Reading the interface of a minibinder against a Burkholderia protein

The starting design is a 91-residue helical minibinder that lays its third and fourth helices across the strands of its target, a carboxypeptidase regulatory-like domain-containing protein from Burkholderia.

Target: MRQQTISKHLIAAALAFGLAGVANAQSGLPDVQHQGDVGFVSGGVGLDESTAFRRSESNWPLALRFTGAGGEYLSDVHVSVLDAHGGEVLKTDARGPYMLVRLKPGRYTVHASYNGNEQTRAVTVPAKGGAKAAFSWKAQ

Starting design: SLEEIKKILFEKLKKKSLKELKKFYKENKLSDKDKKLLEEFKDELEKFKFNDDIVDFQNEVDKITLKYEDDDLVAFIQKIREDIFDILNMQ

Predicted starting complex, target first:
Amino acid sequence: MRQQTISKHLIAAALAFGLAGVANAQSGLPDVQHQGDVGFVSGGVGLDESTAFRRSESNWPLALRFTGAGGEYLSDVHVSVLDAHGGEVLKTDARGPYMLVRLKPGRYTVHASYNGNEQTRAVTVPAKGGAKAAFSWKAQ
Amino acid sequence: SLEEIKKILFEKLKKKSLKELKKFYKENKLSDKDKKLLEEFKDELEKFKFNDDIVDFQNEVDKITLKYEDDDLVAFIQKIREDIFDILNMQ
């Protein structure tokens, strides 16, 4: 007498989450990933994807960008975001020159490392979102 | 040319940012520490020239902002820094 009743409820919940993934694909962004309560997405390799990231930046709490000194776009940046209490809320590697991060408003410290060269900066994420933080490295 | 446009926009942004910095200083209650740090940022902004290395400028500003206590001051400086980056990397 094992019926499909429980499976029907689980299927409906799964479809709702699947629709969110489809909306991201139509925006041209990769699928949003999560570490705990922090949502993030990284990419921007190629014109279509970089355009999608640039269009999306103002709609996210925090937008990171990674460049060389001449403005060239970088990838493989190691990123760590700490909250105001020093707690690490995100640790991930960028998959291109852009990273969008969904965070609660507040003060954060962002660590970004490219080729073993680490930069650290304080950022404030405002209640309305749209914070930007660019990181630039010298050649080498 | 694009470089001439960038230089014009950079000089206008720099003047506007220095005026807004003075206004921020007058209109906000800042600690003595944050007032001193804002003067350091003002000095870095004043000496930064269009053809200077933006990475060196950003590194010095980022060291200063790590010391600030006031979140609105960090956000204010953050915006100026990002506006400069956007002009210099405009296509």

On binder helix 3, V55, D56 and Q58 meet the target stretch from S136 to K138, while D62 pairs with target R121. The following loop and the start of helix 4 hold target R107, and helix 4 continues across target A122 to T124 and K132 to A134.

All structures here, and all verdicts on binding, are computed rather than measured. Each mutant is made from, and compared with, the best design so far, called the template.

Problem: What consequence does Q78V have for binding to the target?

Solution: Predicted binding becomes much weaker. Binder Q78, on helix 4, rests against target V123 and hydrogen bonds to the backbone of T124. Valine is shorter, cannot make that bond, and only grazes target A122 and V123. The position seems to need both reach and a polar tip.

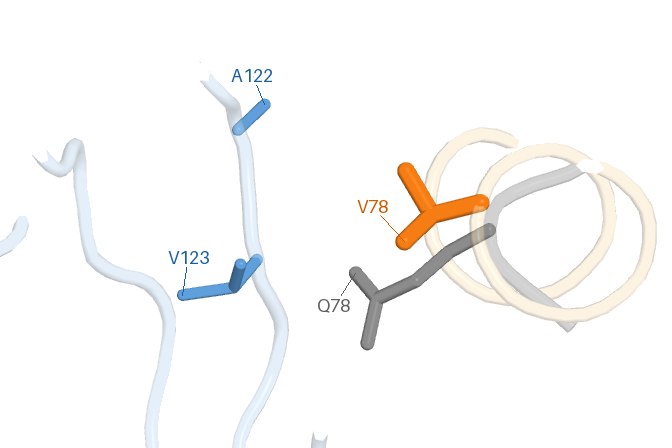
Q78V near target A122 and V123, with the old binder laid onto the new pose, the old side chain gray, the new one orange and target residues blue. In every panel, a dashed line is a polar contact in that particular model; some don't hold up in repeat predictions, and the text doesn't count them.

Problem: Is V74I a good idea or a bad idea for binding?

Solution: A bad idea, as predicted binding drops. Either side chain on helix 4 touches target R107, A122 and V123, but with isoleucine the neighbouring binder A75 loses contact with target T124. The extra carbon may crowd an already snug fit.

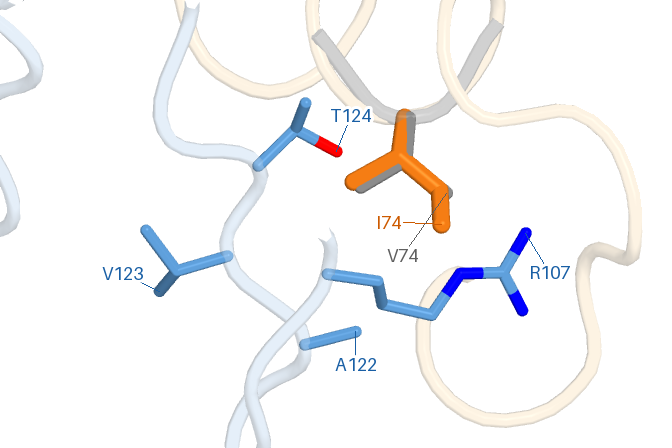
V74I with target R107, A122, V123 and T124.

Problem: Would you expect E82Y to destabilise the complex?

Solution: No, modelled stability stays about the same, and the template is kept. Binder E82, on helix 4, forms a salt bridge with target R121, lies along K132 to A134 and bonds to the A134 backbone. Tyrosine keeps the packing but trades those polar links for hydrogen bonds to target E57 and R65, which plausibly compensate.

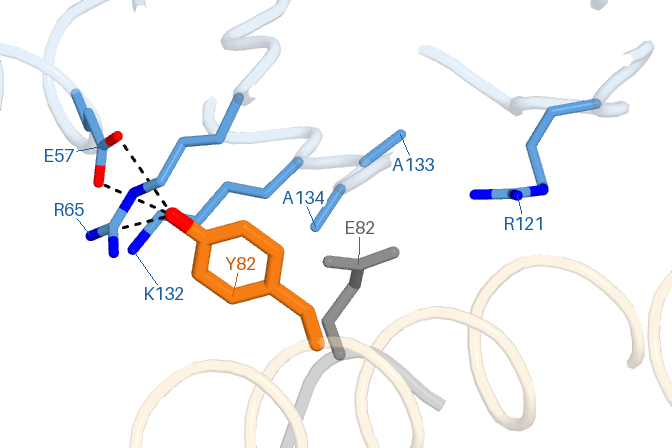
E82Y among target E57, R65, R121 and K132 to A134.

Problem: What does R81F do to binding?

Solution: Predicted binding is essentially unchanged, and the substitution is not adopted. Binder R81, on helix 4, bonds to the backbone of target A134 but sits against the like charge of target R121. Phenylalanine merely brushes both, so losing a bond and relieving a repulsion may roughly cancel.

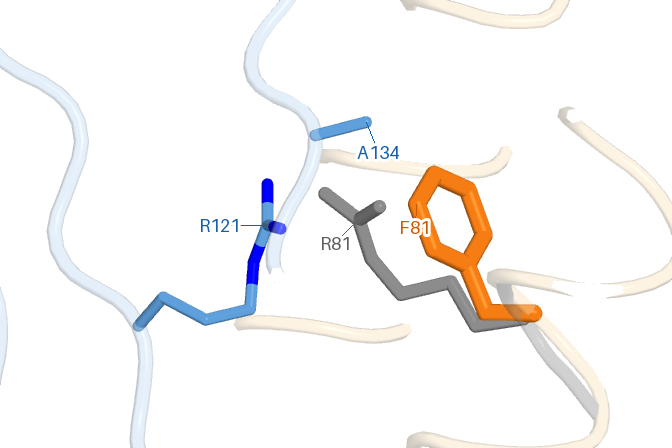
R81F beside target R121 and A134.

Problem: And D53Q, good idea or bad?

Solution: Bad, with a steep drop in predicted binding. Binder D53 lies in a loop and only skims target K138, yet the glutamine mutant cannot be placed reliably on the target. Lost charge attraction or an altered loop could be responsible, but so light a contact does not explain it.

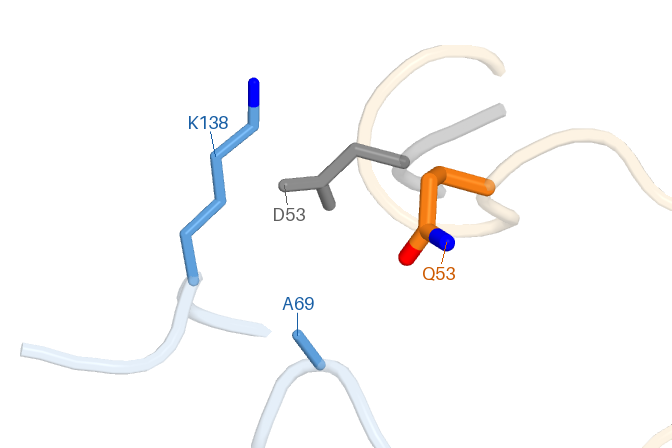
D53Q near target A69 and K138.

Problem: Would you expect R81D to destabilise the complex?

Solution: Yes, the complex is predicted to be greatly destabilised. Aspartate might seem a natural partner for target R121, but arginine's contacts with R121 and A134 give way to an uncertain binding arrangement. Since phenylalanine is tolerated, the site may need bulk, or may resist another negative charge beside binder E82.

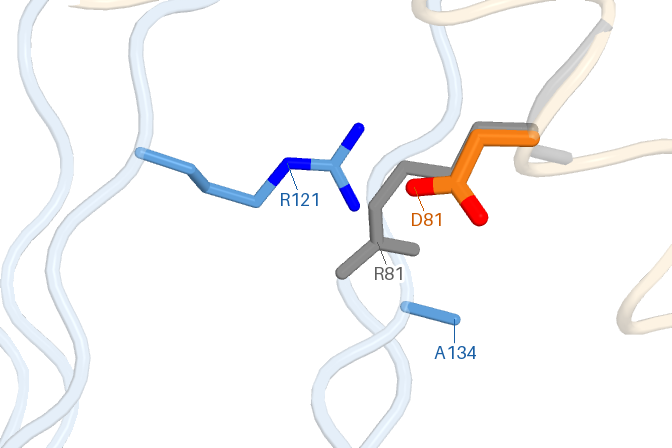
R81D laid onto the template's pose, with target R121 and A134.

Problem: What consequence does D62F have for binding?

Solution: Computed binding becomes far weaker. Binder D62, on helix 3, lies against target R121 and forms a salt bridge with it. Phenylalanine offers no charge to pair with, which probably explains why no dependable pose emerges.

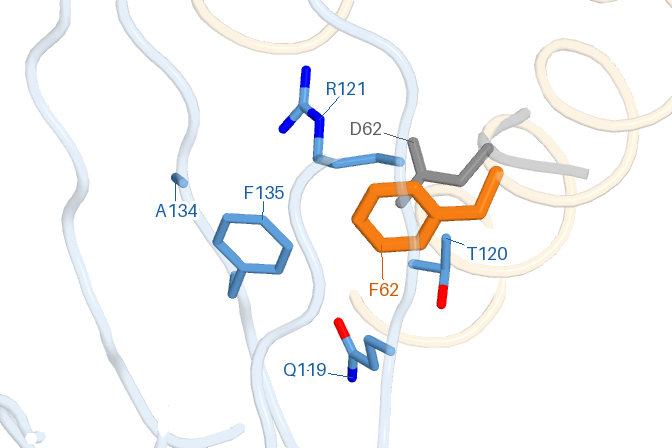
D62F laid onto the template's pose, with target Q119 to R121, A134 and F135.

Problem: Is V55K a good or a bad move?

Solution: A bad one, as predicted affinity falls sharply. Binder V55, on helix 3, nestles against target A69, S136, W137 and K138, whereas the lysine mutant finds no convincing placement. A long, positive side chain likely suits neither this compact patch nor the nearby target lysine.

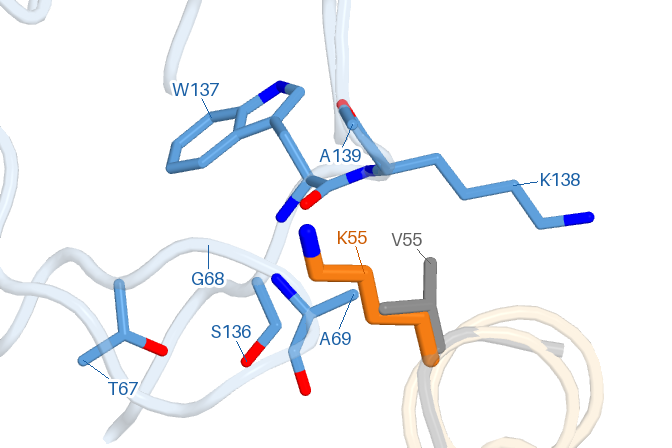
V55K laid onto the template's pose, with target T67 to A69 and S136 to A139.

Problem: Should D56E make the complex less stable?

Solution: Yes, modelled stability declines. Binder D56, on helix 3, forms a salt bridge with target K138, and glutamate preserves it while adding some packing. The contacts do not explain the loss, though a more flexible side chain may cost more to hold still.

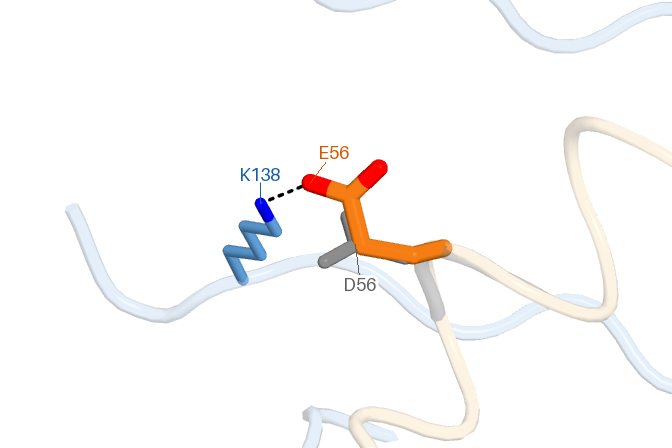
D56E beside target K138.

Problem: How does A75T affect binding?

Solution: Predicted binding becomes weaker. Binder A75, on helix 4, sits against target T124. Threonine hardly touches that residue, and the backbone hydrogen bond between binder D71 and T124 disappears too. The branched side chain may keep the helix from settling close.

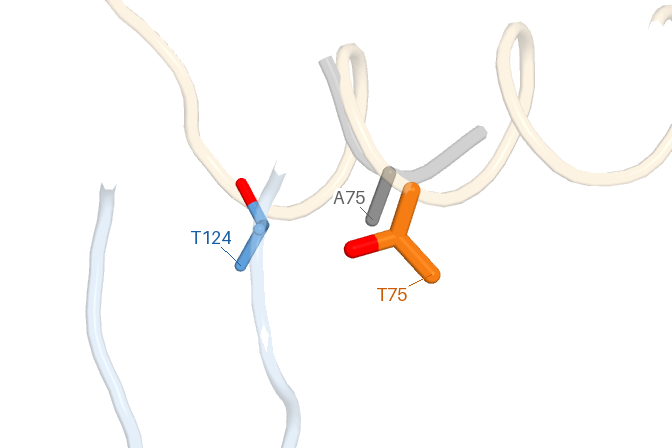
A75T beside target T124.

Problem: What about E82S, good idea or bad?

Solution: Bad, since expected binding drops a long way. Glutamate's contacts with target R121 and K132 to A134 are replaced by no well-defined interface. Tyrosine is tolerated here without a charge, so the likelier trouble is that serine is too short to reach the strand.

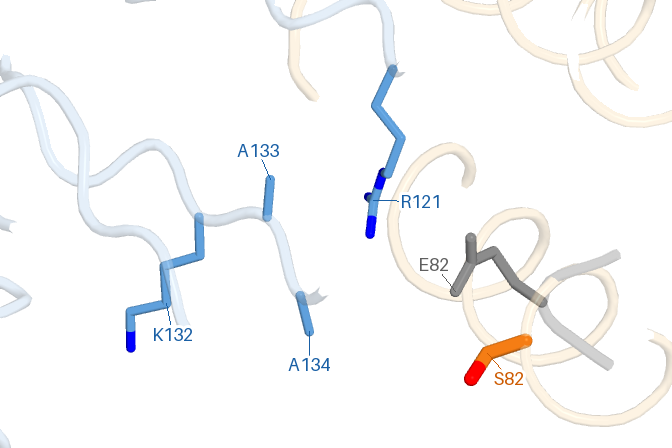
E82S with target R121 and K132 to A134.

Problem: Would you expect Q58S to destabilise the complex?

Solution: Yes, and the predicted loss is large. Binder Q58 reaches from helix 3 to hydrogen bond with target S136, while the serine mutant has no trustworthy pose. Serine can also make hydrogen bonds, but presumably not across the same distance.

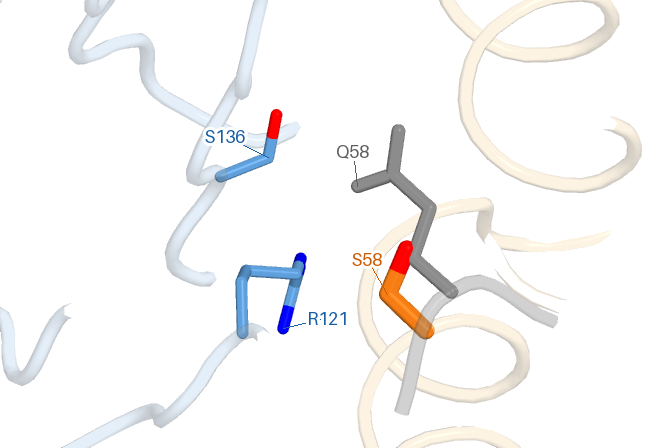
Q58S with target R121 and S136.

Problem: What consequence does D86N have for binding?

Solution: Modelled binding becomes much weaker. Binder D86, on helix 4, makes only glancing contact with target R65 and K132, yet with asparagine the binder's placement becomes uncertain. The two side chains are similar in size, which suggests that attraction to these positive residues matters even without close contact.

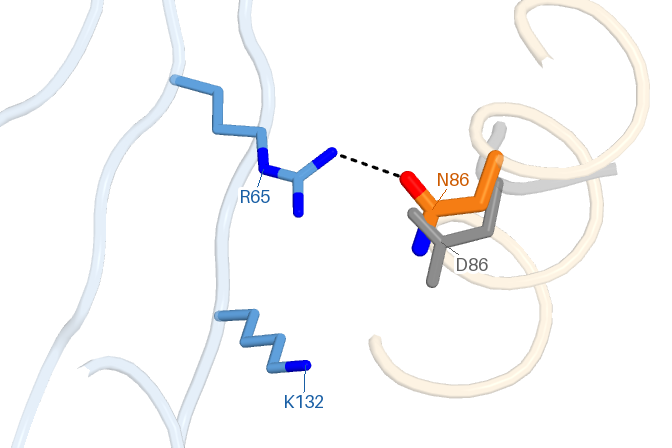
D86N near target R65 and K132.

Problem: Is D62A a good idea or a bad one?

Solution: A bad one, with predicted affinity far lower. Alanine removes the carboxylate that pairs with target R121, and no reliable complex results. A side chain this small is unlikely to clash, which points to the missing salt bridge.

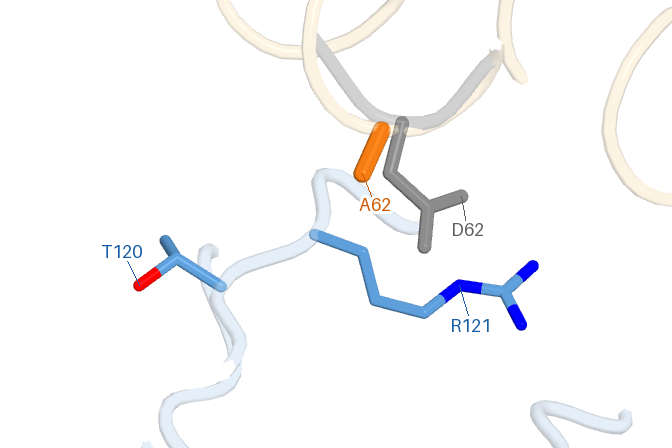
D62A laid onto the template's pose, with target T120 and R121.

Problem: Would D62W make the complex less stable?

Solution: Yes, far less stable in the prediction. Tryptophan could in principle stack against target R121 in place of the salt bridge, but the mutant has no settled pose. Small and aromatic replacements fare alike here, and what they all lack is aspartate's negative charge.

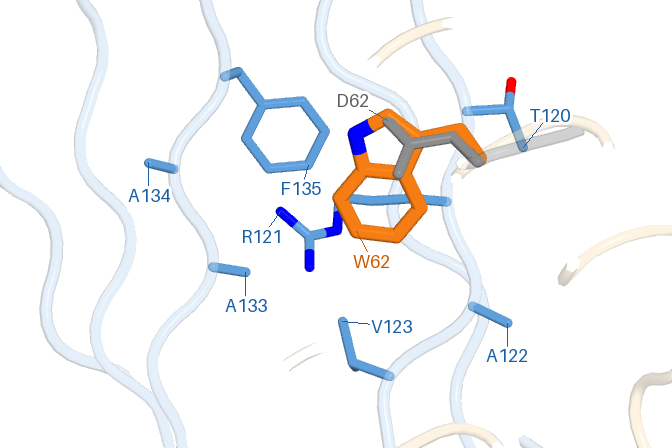
D62W laid onto the template's pose, with target T120 to V123 and A133 to F135.

Problem: What does L21V do to binding?

Solution: Predicted binding becomes much stronger, and this mutant replaces the starting design as the template. Neither leucine nor valine at this helix 1 position keeps contact with the target. Elsewhere, binder Q58 gains a hydrogen bond to the backbone of target A134 as binder R81 loses its own, and target R121 loses its packing with binder L66 and its salt bridge with binder E82. The smaller side chain may adjust how the helices fit together, but the contacts alone do not account for the gain.

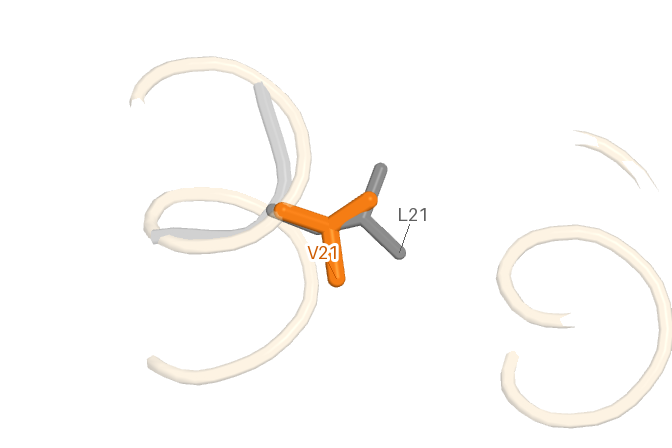
L21V, with no target residue close enough to be drawn.

Problem: Is D70E a good or a bad idea for binding?

Solution: Bad, as computed binding falls far below that of the L21V template. Both versions of this loop residue make a backbone hydrogen bond to target R107. However, the contact changes that accompany L21V all reverse, including the gain of the bond from binder Q58 to target A134. The longer side chain may nudge the interface back toward its earlier arrangement.

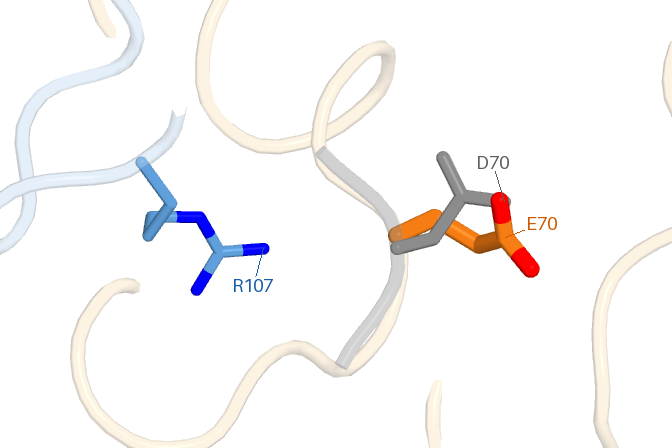
D70E beside target R107.

Problem: Would you expect Y68I to destabilise the complex?

Solution: No, the complex is predicted to be stabilised, and Y68I joins L21V in the template. This loop residue bonds to target R107 through the backbone both before and after. Binder D53, V55 and D71 actually give up a salt bridge to target K138, packing with W137 and packing with R107, respectively. The contacts therefore leave the gain unexplained, although isoleucine may suit the loop's shape better.

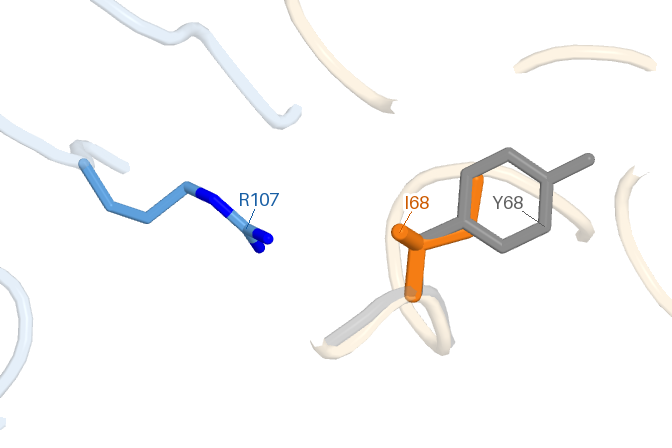
Y68I beside target R107.

The best design overall is L21V/Y68I, which is predicted to bind far better than the start and has a confidently modelled interface.

Final design: SLEEIKKILFEKLKKKSLKEVKKFYKENKLSDKDKKLLEEFKDELEKFKFNDDIVDFQNEVDKITLKIEDDDLVAFIQKIREDIFDILNMQ

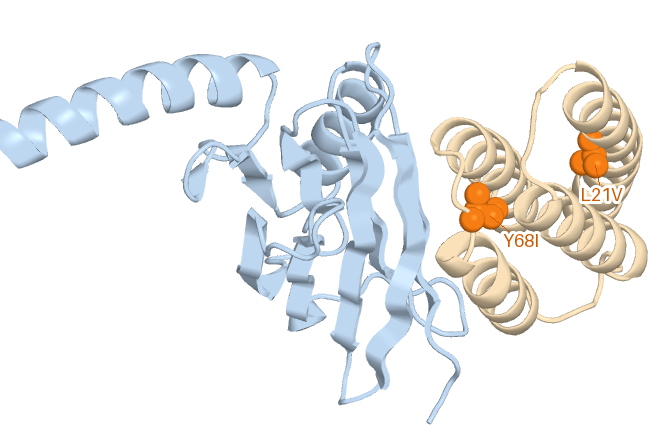
The whole final complex, with the target pale blue, the binder pale orange and the side chains changed by L21V/Y68I as orange spheres.

What, then, does this target want from a binder? The predictions favor acidic side chains facing its positive ones: binder D56 with target K138, D62 with R121, D71 with R107 and D86 with K132. Between these pairs they favor compact nonpolar residues at binder V55, V74 and A75, along with glutamines at 58 and 78 long enough to hydrogen bond to the target backbone at A134 and T124. Binder positions 81 and 82 appear to need size more than a particular charge, since each accepts an aromatic ring. Valine at 21 and isoleucine at 68 are also preferred, perhaps for their effect on the binder's own shape.

The predictions argue against removing the charge from binder D53, D62 or D86, putting short side chains at 58, 78, 81 or 82, placing lysine at 55, or enlarging V74 and A75. Even lengthening aspartate to glutamate at 56 or 70 lowers expected binding, so a side chain's reach deserves as much attention as its charge.